Reshaping a minibinder against TsaB

A tyrosine projects from a helix of the target, beside the exposed edge of a beta sheet. The target is TsaB from Bacillota, the dimerization subunit of the tRNA threonylcarbamoyltransferase complex, and the binder is a 63-residue miniprotein. None of these binders has been made or tested, and all structures and binding effects are computed.

Target sequence: MKVLGIDTSTKTMSIAVIEDSKILCEINFFSNMDHSEKLIDNIKYLLESNNLKMDDIDLVGVAVGPGSFTGIRIGIATAKGLLEFLDIPVVPVSSLEILARNFSSSKTVAVAVDAKRDRVYGAIYYYSIKEVFLEEGLYDITDFSNNMKDKEDLILVGDMCDFFRESFQNTISYGMEGNLLNRASNLCFIALEEYKKGKSISHLNLEANYMSKSQAQIDFEKKNG

Starting binder: MFEKLKKFFGDEVIEAFKKMAEFYPPGTTINITFVNKDNGIRITVELTKKKDGGIEPELIEIS

In silico complex, binder last:
């Protein structure tokens, strides 16, 4: 079963194709420029370099956030464009879970991504028992900090490590910079796991997960509620 | 540099590498990891966009 993964939710763009439990190819783009306007072409190059076409893909995983607002929209639009005339299922995947997978050998993984205004997009996973301790969401820094206290063998990952290091110092571990990458291969494996649980959608229903509503959305829902 | 990689990957793959990096600014790096299905060997090629617009490939991992 071949899975294409697309993660444009962070500053690093990542695309990958797997077959079952094996990575076939992964491409990571490290650039100061945010674009993505060549994303469809880059996916074609990924597939062609492996003697594949979109028709050979059985499942598509797409990072739906939290993360870069513009980047997430580009990834979703690209997936919709690629699948316009194809009946291939899609799995929306959390950007937090994709990053956490780099550290799944740790007992407890906390993910924190800056959400501005003294907040984080966060989650805490217990990979030793495959449970979620803190569901992904938007948290005040103080509340998230309190949820990290007194956890055994906790590693913090994401872009807030330097910030939390000031208060936690050596009482927790911190993800190494080289391992703070949202790898589309992790996305592919998550998508395959979710598909096996019957959790896939049509690309027509693919939407971003913003976790907190924009002011425009809040105003719209008040008027139509 | 590309001539060595062309022998290994073929002309079409090398051209795709060049096109992939064409529109990115200097300082961009692109890491492309291939895994051979038959023996599991991983090969990573790093493309660096140079200040003069050139693209420099480097073989950075075999495992």
């Amino acid at each position: 079963m071949k899975v294409l993964g697309i993660d444009t939710s962070t500053k690093t763009m990542s695309i990958a194709v797997i077959e079952d439990s094996k990575i076939l190819c992964e491409i990571n783009f490290f650039s100061n420029m945010d674009h993505s306007e060549k994303l469809i072409d880059n996916i074609k190059y990924l597939l062609e370099s492996n003697n594949l076409k979109m028709d050979d893909i059985d499942l598509v995983g797409v990072a739906v956030g939290p993360g870069s607002f513009t980047g997430i929209r580009i990834g979703i639009a690209t997936a919709k464009g690629l699948l316009e005339f194809l009946d291939i299922p899609v799995v929306p995947v959390s950007s937090l879970e994709i990053l956490a997978r780099n550290f799944s050998s740790s007992k407890t993984v906390a993910v924190a991504v800056d959400a501005k205004r003294d907040r984080v997009y966060g989650a805490i996973y217990y990979y030793s028992i495959k449970e979620v301790f803190l569901e992904e969401g938007l948290y005040d820094i103080t509340d998230f900090s309190n949820n990290m206290k007194d956890k055994e063998d906790l590693i913090l990952v994401g872009d807030m490590c330097d910030f939390f290091r000031e208060s936690f110092q050596n009482t927790i571990s911190y993800g190494m910079e080289g391992n703070l990458l949202n790898r589309a291969s992790n996305l592919c494996f998550i998508a395959l796991e979710e598909y096996k649980k019957g959790k896939s959608i049509s690309h027509l229903n693919l939407e971003a997960n913003y976790m907190s509503k924009s002011q425009a959305q809040i105003d719209f829902e008040k008027k139509n509620g | 540099m590309f001539e060595k990689l062309k022998k290994f990957f073929g002309d079409e793959v090398i051209e795709a590498f060049k096109k992939m990096a064409e529109f990115y600014p200097p300082g961009t790096t692109i890491n492309i990891t291939f895994v051979n299905k038959d023996n599991g060997i991983r090969i990573t090629v790093e493309l660096t966009k140079k200040k003069d617009g050139g693209i420099e490939p480097e073989l950075i991992e075999i495992s």

That tyrosine is the target's Y45, and the binder's second helix lies across it. The binder's first strand pairs with the target's edge strand through backbone hydrogen bonds to L24, E26, N28 and F30. Each design modifies the current lead, initially this starting binder.

The first design combines M20V and I30W, and predicted binding worsens sharply. In the lead, the binder's helical M20 reaches the target's I27, F29 and Y45, while strand residue I30 also meets F29. The variant cannot be placed reliably on the target. Valine may be too short and tryptophan too bulky for this shared patch.

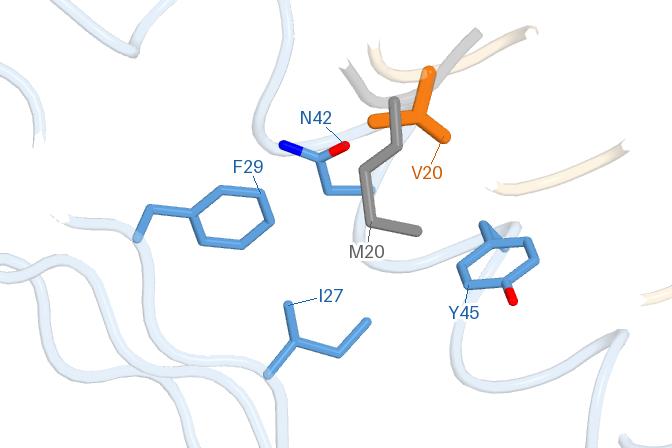
M20V beside the target's I27, F29, N42 and Y45, with the old side chain gray, the new one orange and target residues blue. Each close-up shows one of several predicted models, with close polar atoms joined by dashes; the description keeps to bonds found in a majority of the models.

With V13Y, T29D and T33H, modelled affinity is far lower than the current lead's. The binder's V13 originally touches the target's S49, and its T29 and T33 make backbone bonds to F30 and E26. Again no dependable complex emerges. Replacing two strand-favoring threonines might weaken the pairing, though the large tyrosine could also be responsible.

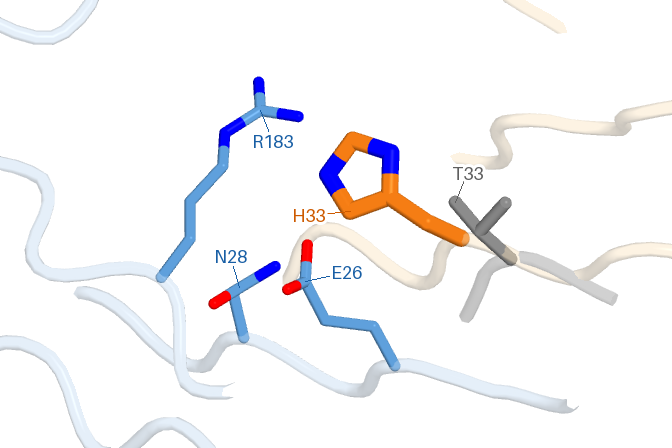
T33H with the target's E26, N28 and R183.

If E12R and A16L enter the binder's second helix, the target is predicted to find it a tighter partner. A16 reaches only the target's Y45, whereas leucine extends to E48 and S49, plausibly covering more of that helix. E12 has no lasting contact, and arginine just grazes the target's E48. Both swaps are kept.

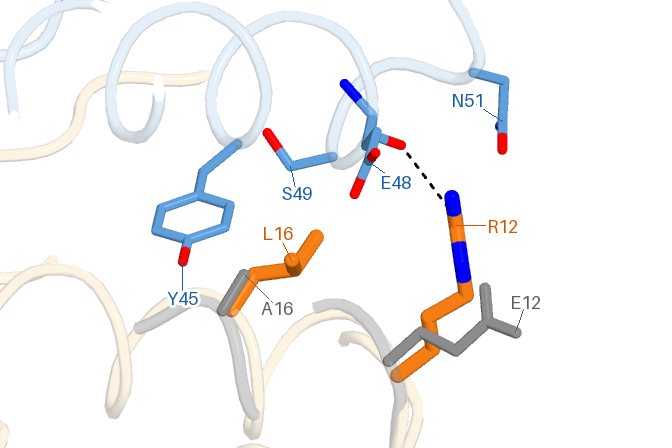
A16L and E12R with the target's Y45, E48, S49 and N51.

Next come Y24Q, T29I and N31I, and computed binding improves. In the binder's loop, Y24 touches the target's F29, S31 and M33 and hydrogen-bonds to N42; glutamine instead bonds to S31 and H35. Both isoleucines preserve the strand pairing and rest against the target's F30, a new side-chain contact for position 29. Branched, nonpolar residues should suit a strand beside an aromatic ring, although no swap is tested alone. All three join the lead.

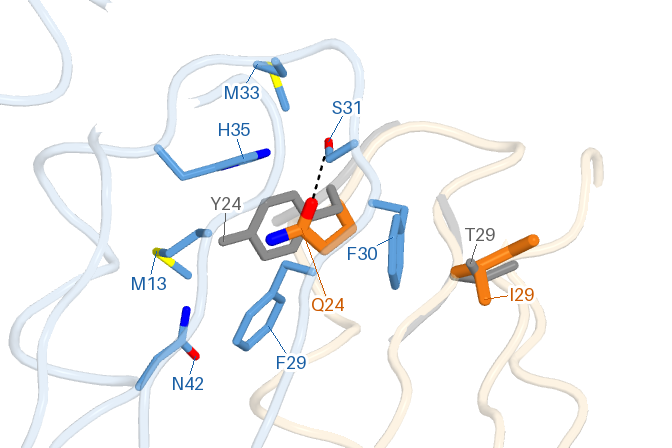
Y24Q and T29I with the target's F29, F30, S31, M33, H35 and N42.

The G27S and F34G variant appears to have much lower affinity than the current lead in the prediction. Binder position 27 only brushes the target's F30 as either residue. The binder's F34, however, nestles against C25, S49 and N50, while glycine scarcely reaches L24 and C25. Removing the ring probably leaves a hollow and loosens the strand.

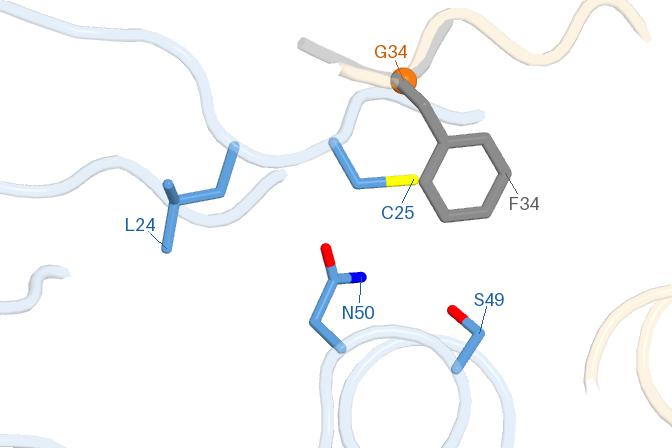
F34G with the target's L24, C25, S49 and N50.

Given M20L and F23L, the binder is expected to be an essentially unchanged partner. L20 retains methionine's contacts with the target's I27, F29 and Y45 and adds N42. L23 still meets K38, as phenylalanine does, and adds D41 and Y45. These extra contacts bring no evident gain, and the lead stays.

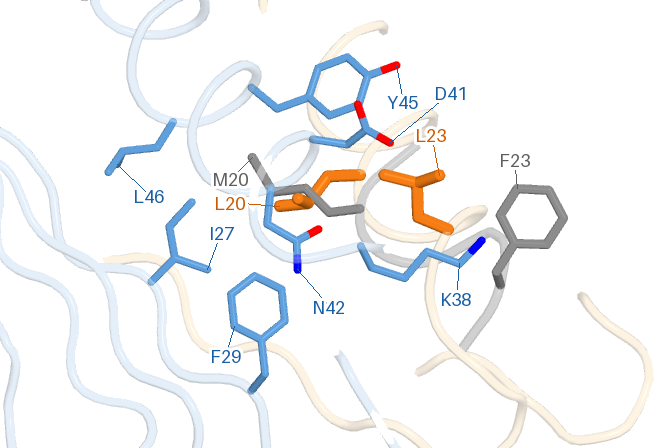
M20L and F23L with the target's I27, F29, K38, D41, N42 and Y45.

For A21V with I30V, predicted binding holds. The binder's helical position 21 has no steady contact before or after, and V30 meets the target's F29 as isoleucine does. A slightly smaller nonpolar side chain seems sufficient there, but neither swap is adopted.

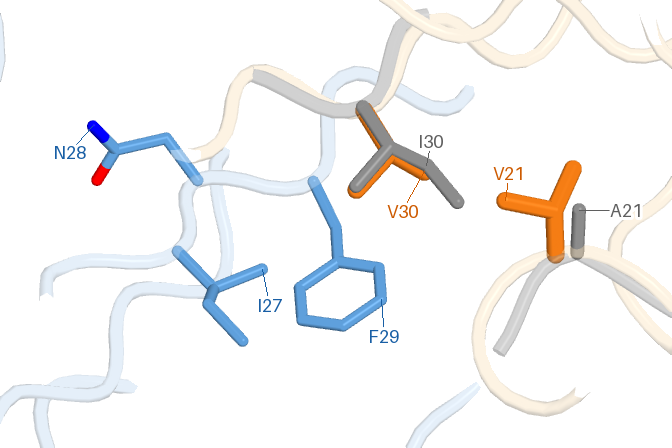
I30V and A21V with the target's I27, N28 and F29.

With L16M and I30T, computed affinity falls below the current lead's. The binder's M16 keeps the target's E48 and S49 but loses Y45. T30 still touches F29, now bringing a hydroxyl to the ring. Since the similarly sized valine is tolerated, polarity may be the cost, or the lost tyrosine contact may be.

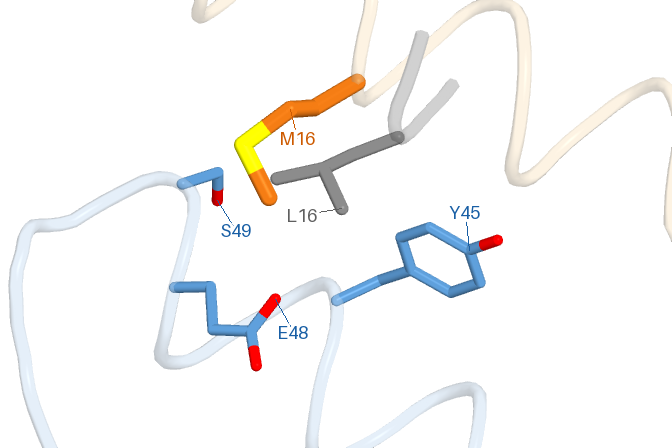
L16M with the target's Y45, E48 and S49.

If R12H, K19M and P25I are introduced, the model gives the target a far looser partner. In the current lead, R12 hydrogen-bonds to the target's N51 and the backbone of E48, K19 lies against Y45, and P25 touches M33. The variant has no trustworthy bound arrangement, so contacts cannot identify the cause. Losing proline might unsettle the loop between helix and strand.

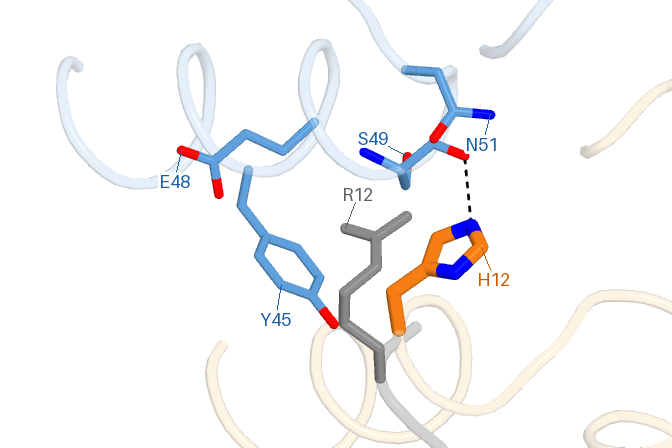
R12H with the target's Y45, E48, S49 and N51.

The next design pairs F23K with V35L, and predicted binding improves. The binder's F23 leans on the target's K38; lysine makes a backbone-mediated hydrogen bond with that residue and contacts Y45. At the strand's end, leucine keeps the backbone bond to the target's L24 and trades valine's contact with I23 for K22 and L24. Its longer reach may suit those side chains, though the credit is shared. This becomes the current lead.

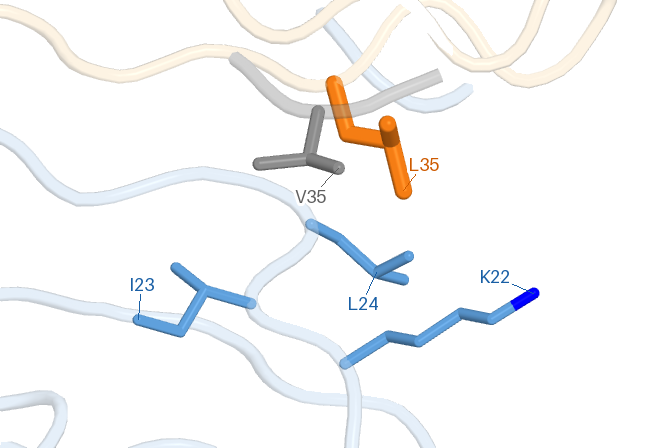
V35L with the target's K22, I23 and L24.

With K19F and I32M, modelled affinity is far below the current lead's. The binder's F19 adds the target's D41 and N42 to lysine's Y45 contact, and M32 meets I27 just as isoleucine does. Meanwhile the binder's L16 loses E48 and its F17 loses S49. The ring may sit poorly among polar neighbors and displace the helix, or methionine may support the strand less well.

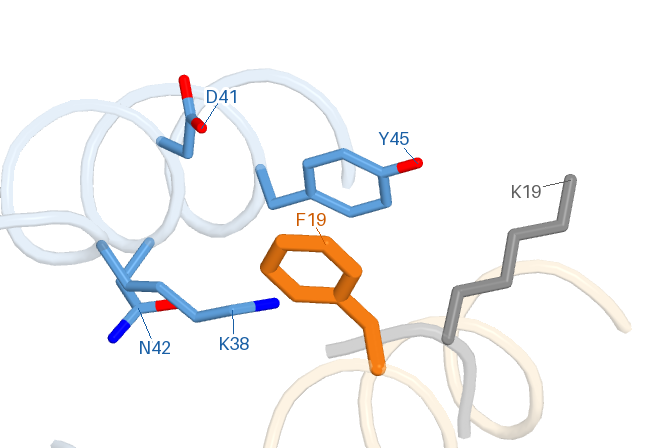
K19F with the target's K38, D41, N42 and Y45.

Carrying Q24M, T33V and L35E, the binder is predicted to be a much looser partner. In the current lead, Q24 touches the target's F29 and hydrogen-bonds to N42; methionine keeps F29 and adds K38 but cannot make that bond. V33 preserves the backbone bond to E26. E35 remains paired with L24 but gives up leucine's side-chain contacts with K22 and L24. Either loss could matter.

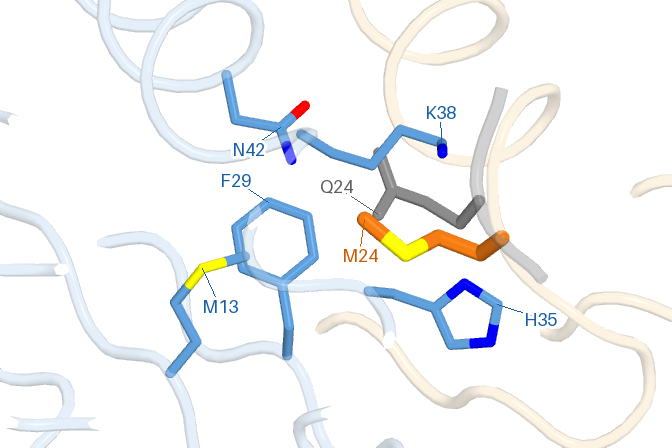
Q24M with the target's F29, H35, K38 and N42.

When R12E accompanies R42T, computed binding holds. The binder's R12 bonds to the target's N51 and the backbone of E48 and S49, while R42, on the second strand, bonds to the backbone of I23. Neither replacement keeps a steady contact. These bonds thus seem dispensable, perhaps because water can replace them, which hints that A16L drove the earlier gain. The lead is retained.

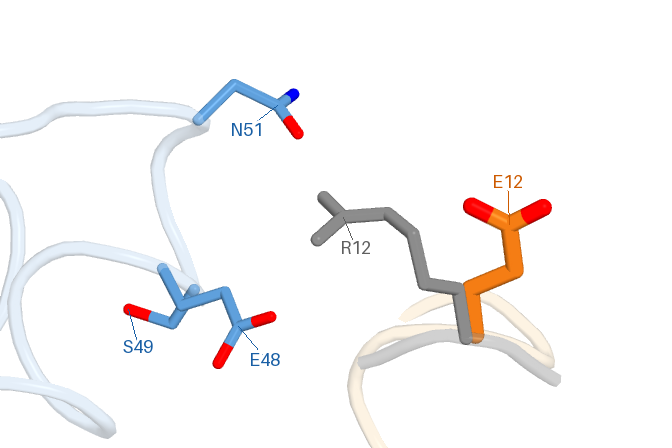
R12E with the target's E48, S49 and N51.

The I31V and L35F variant seems to match the current lead in predicted affinity. The binder's V31 keeps isoleucine's backbone bond to the target's N28 and its contact with F30. F35 lets go of K22 but still pairs with and touches L24. Both positions apparently accept more than one nonpolar shape, and the lead stays.

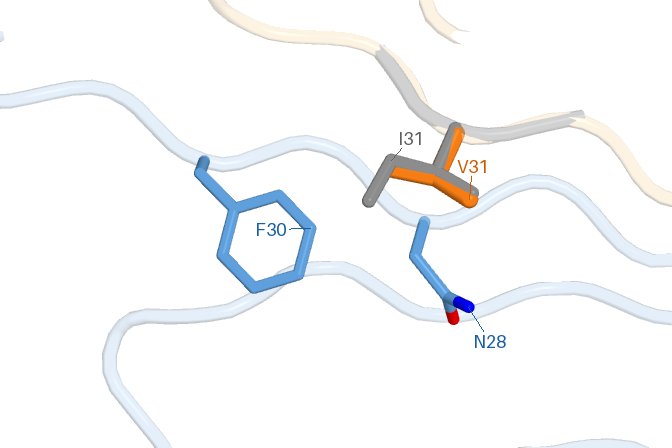
I31V with the target's N28 and F30.

If T33I and F34E are built in, the target is expected to find a looser partner. The binder's I33 keeps threonine's backbone bond to the target's E26 and adds side-chain contact. E34 retains C25 but loses S49. As with glycine, losing the ring is a likely cause, here with a charge put in its place, though neither replacement is tested alone.

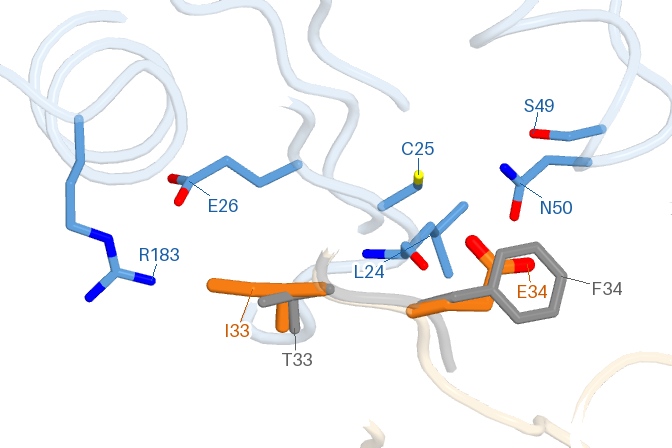
F34E and T33I with the target's C25, E26, S49 and N50.

The best design is the lead formed by F23K and V35L, which also carries E12R, A16L, Y24Q, T29I and N31I. It is predicted to bind far better than the start, with a confidently modelled interface.

Final binder: MFEKLKKFFGDRVIELFKKMAEKQPPGTIIIITFLNKDNGIRITVELTKKKDGGIEPELIEIS

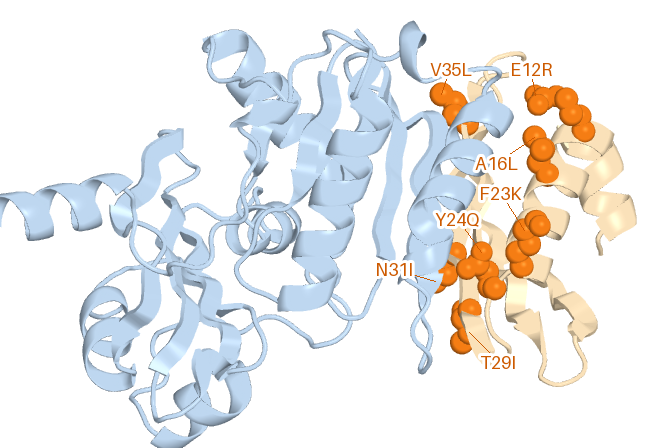
The whole final complex, with the target pale blue, the binder pale orange and side chains that differ from the start as orange spheres.

The predictions favor a binder strand paired along the target's L24 to F30, with nonpolar side chains around it. That means isoleucine at binder position 29, isoleucine or valine at 30 and 31, isoleucine at 32, phenylalanine at 34, and leucine or phenylalanine at 35. Around the target's Y45, they favor leucine at binder position 16, methionine or leucine at 20, and lysines at 19 and 23, followed by glutamine and proline in the loop. The arginines at 12 and 42 look optional.

Most swaps are judged in combination, so the cautions are inferences. The predictions disfavor removing the ring at binder position 34, acidic residues at 29, 34 or 35, a bulky or polar residue at 30, a short one at 20, and nonpolar replacements for K19 or Q24.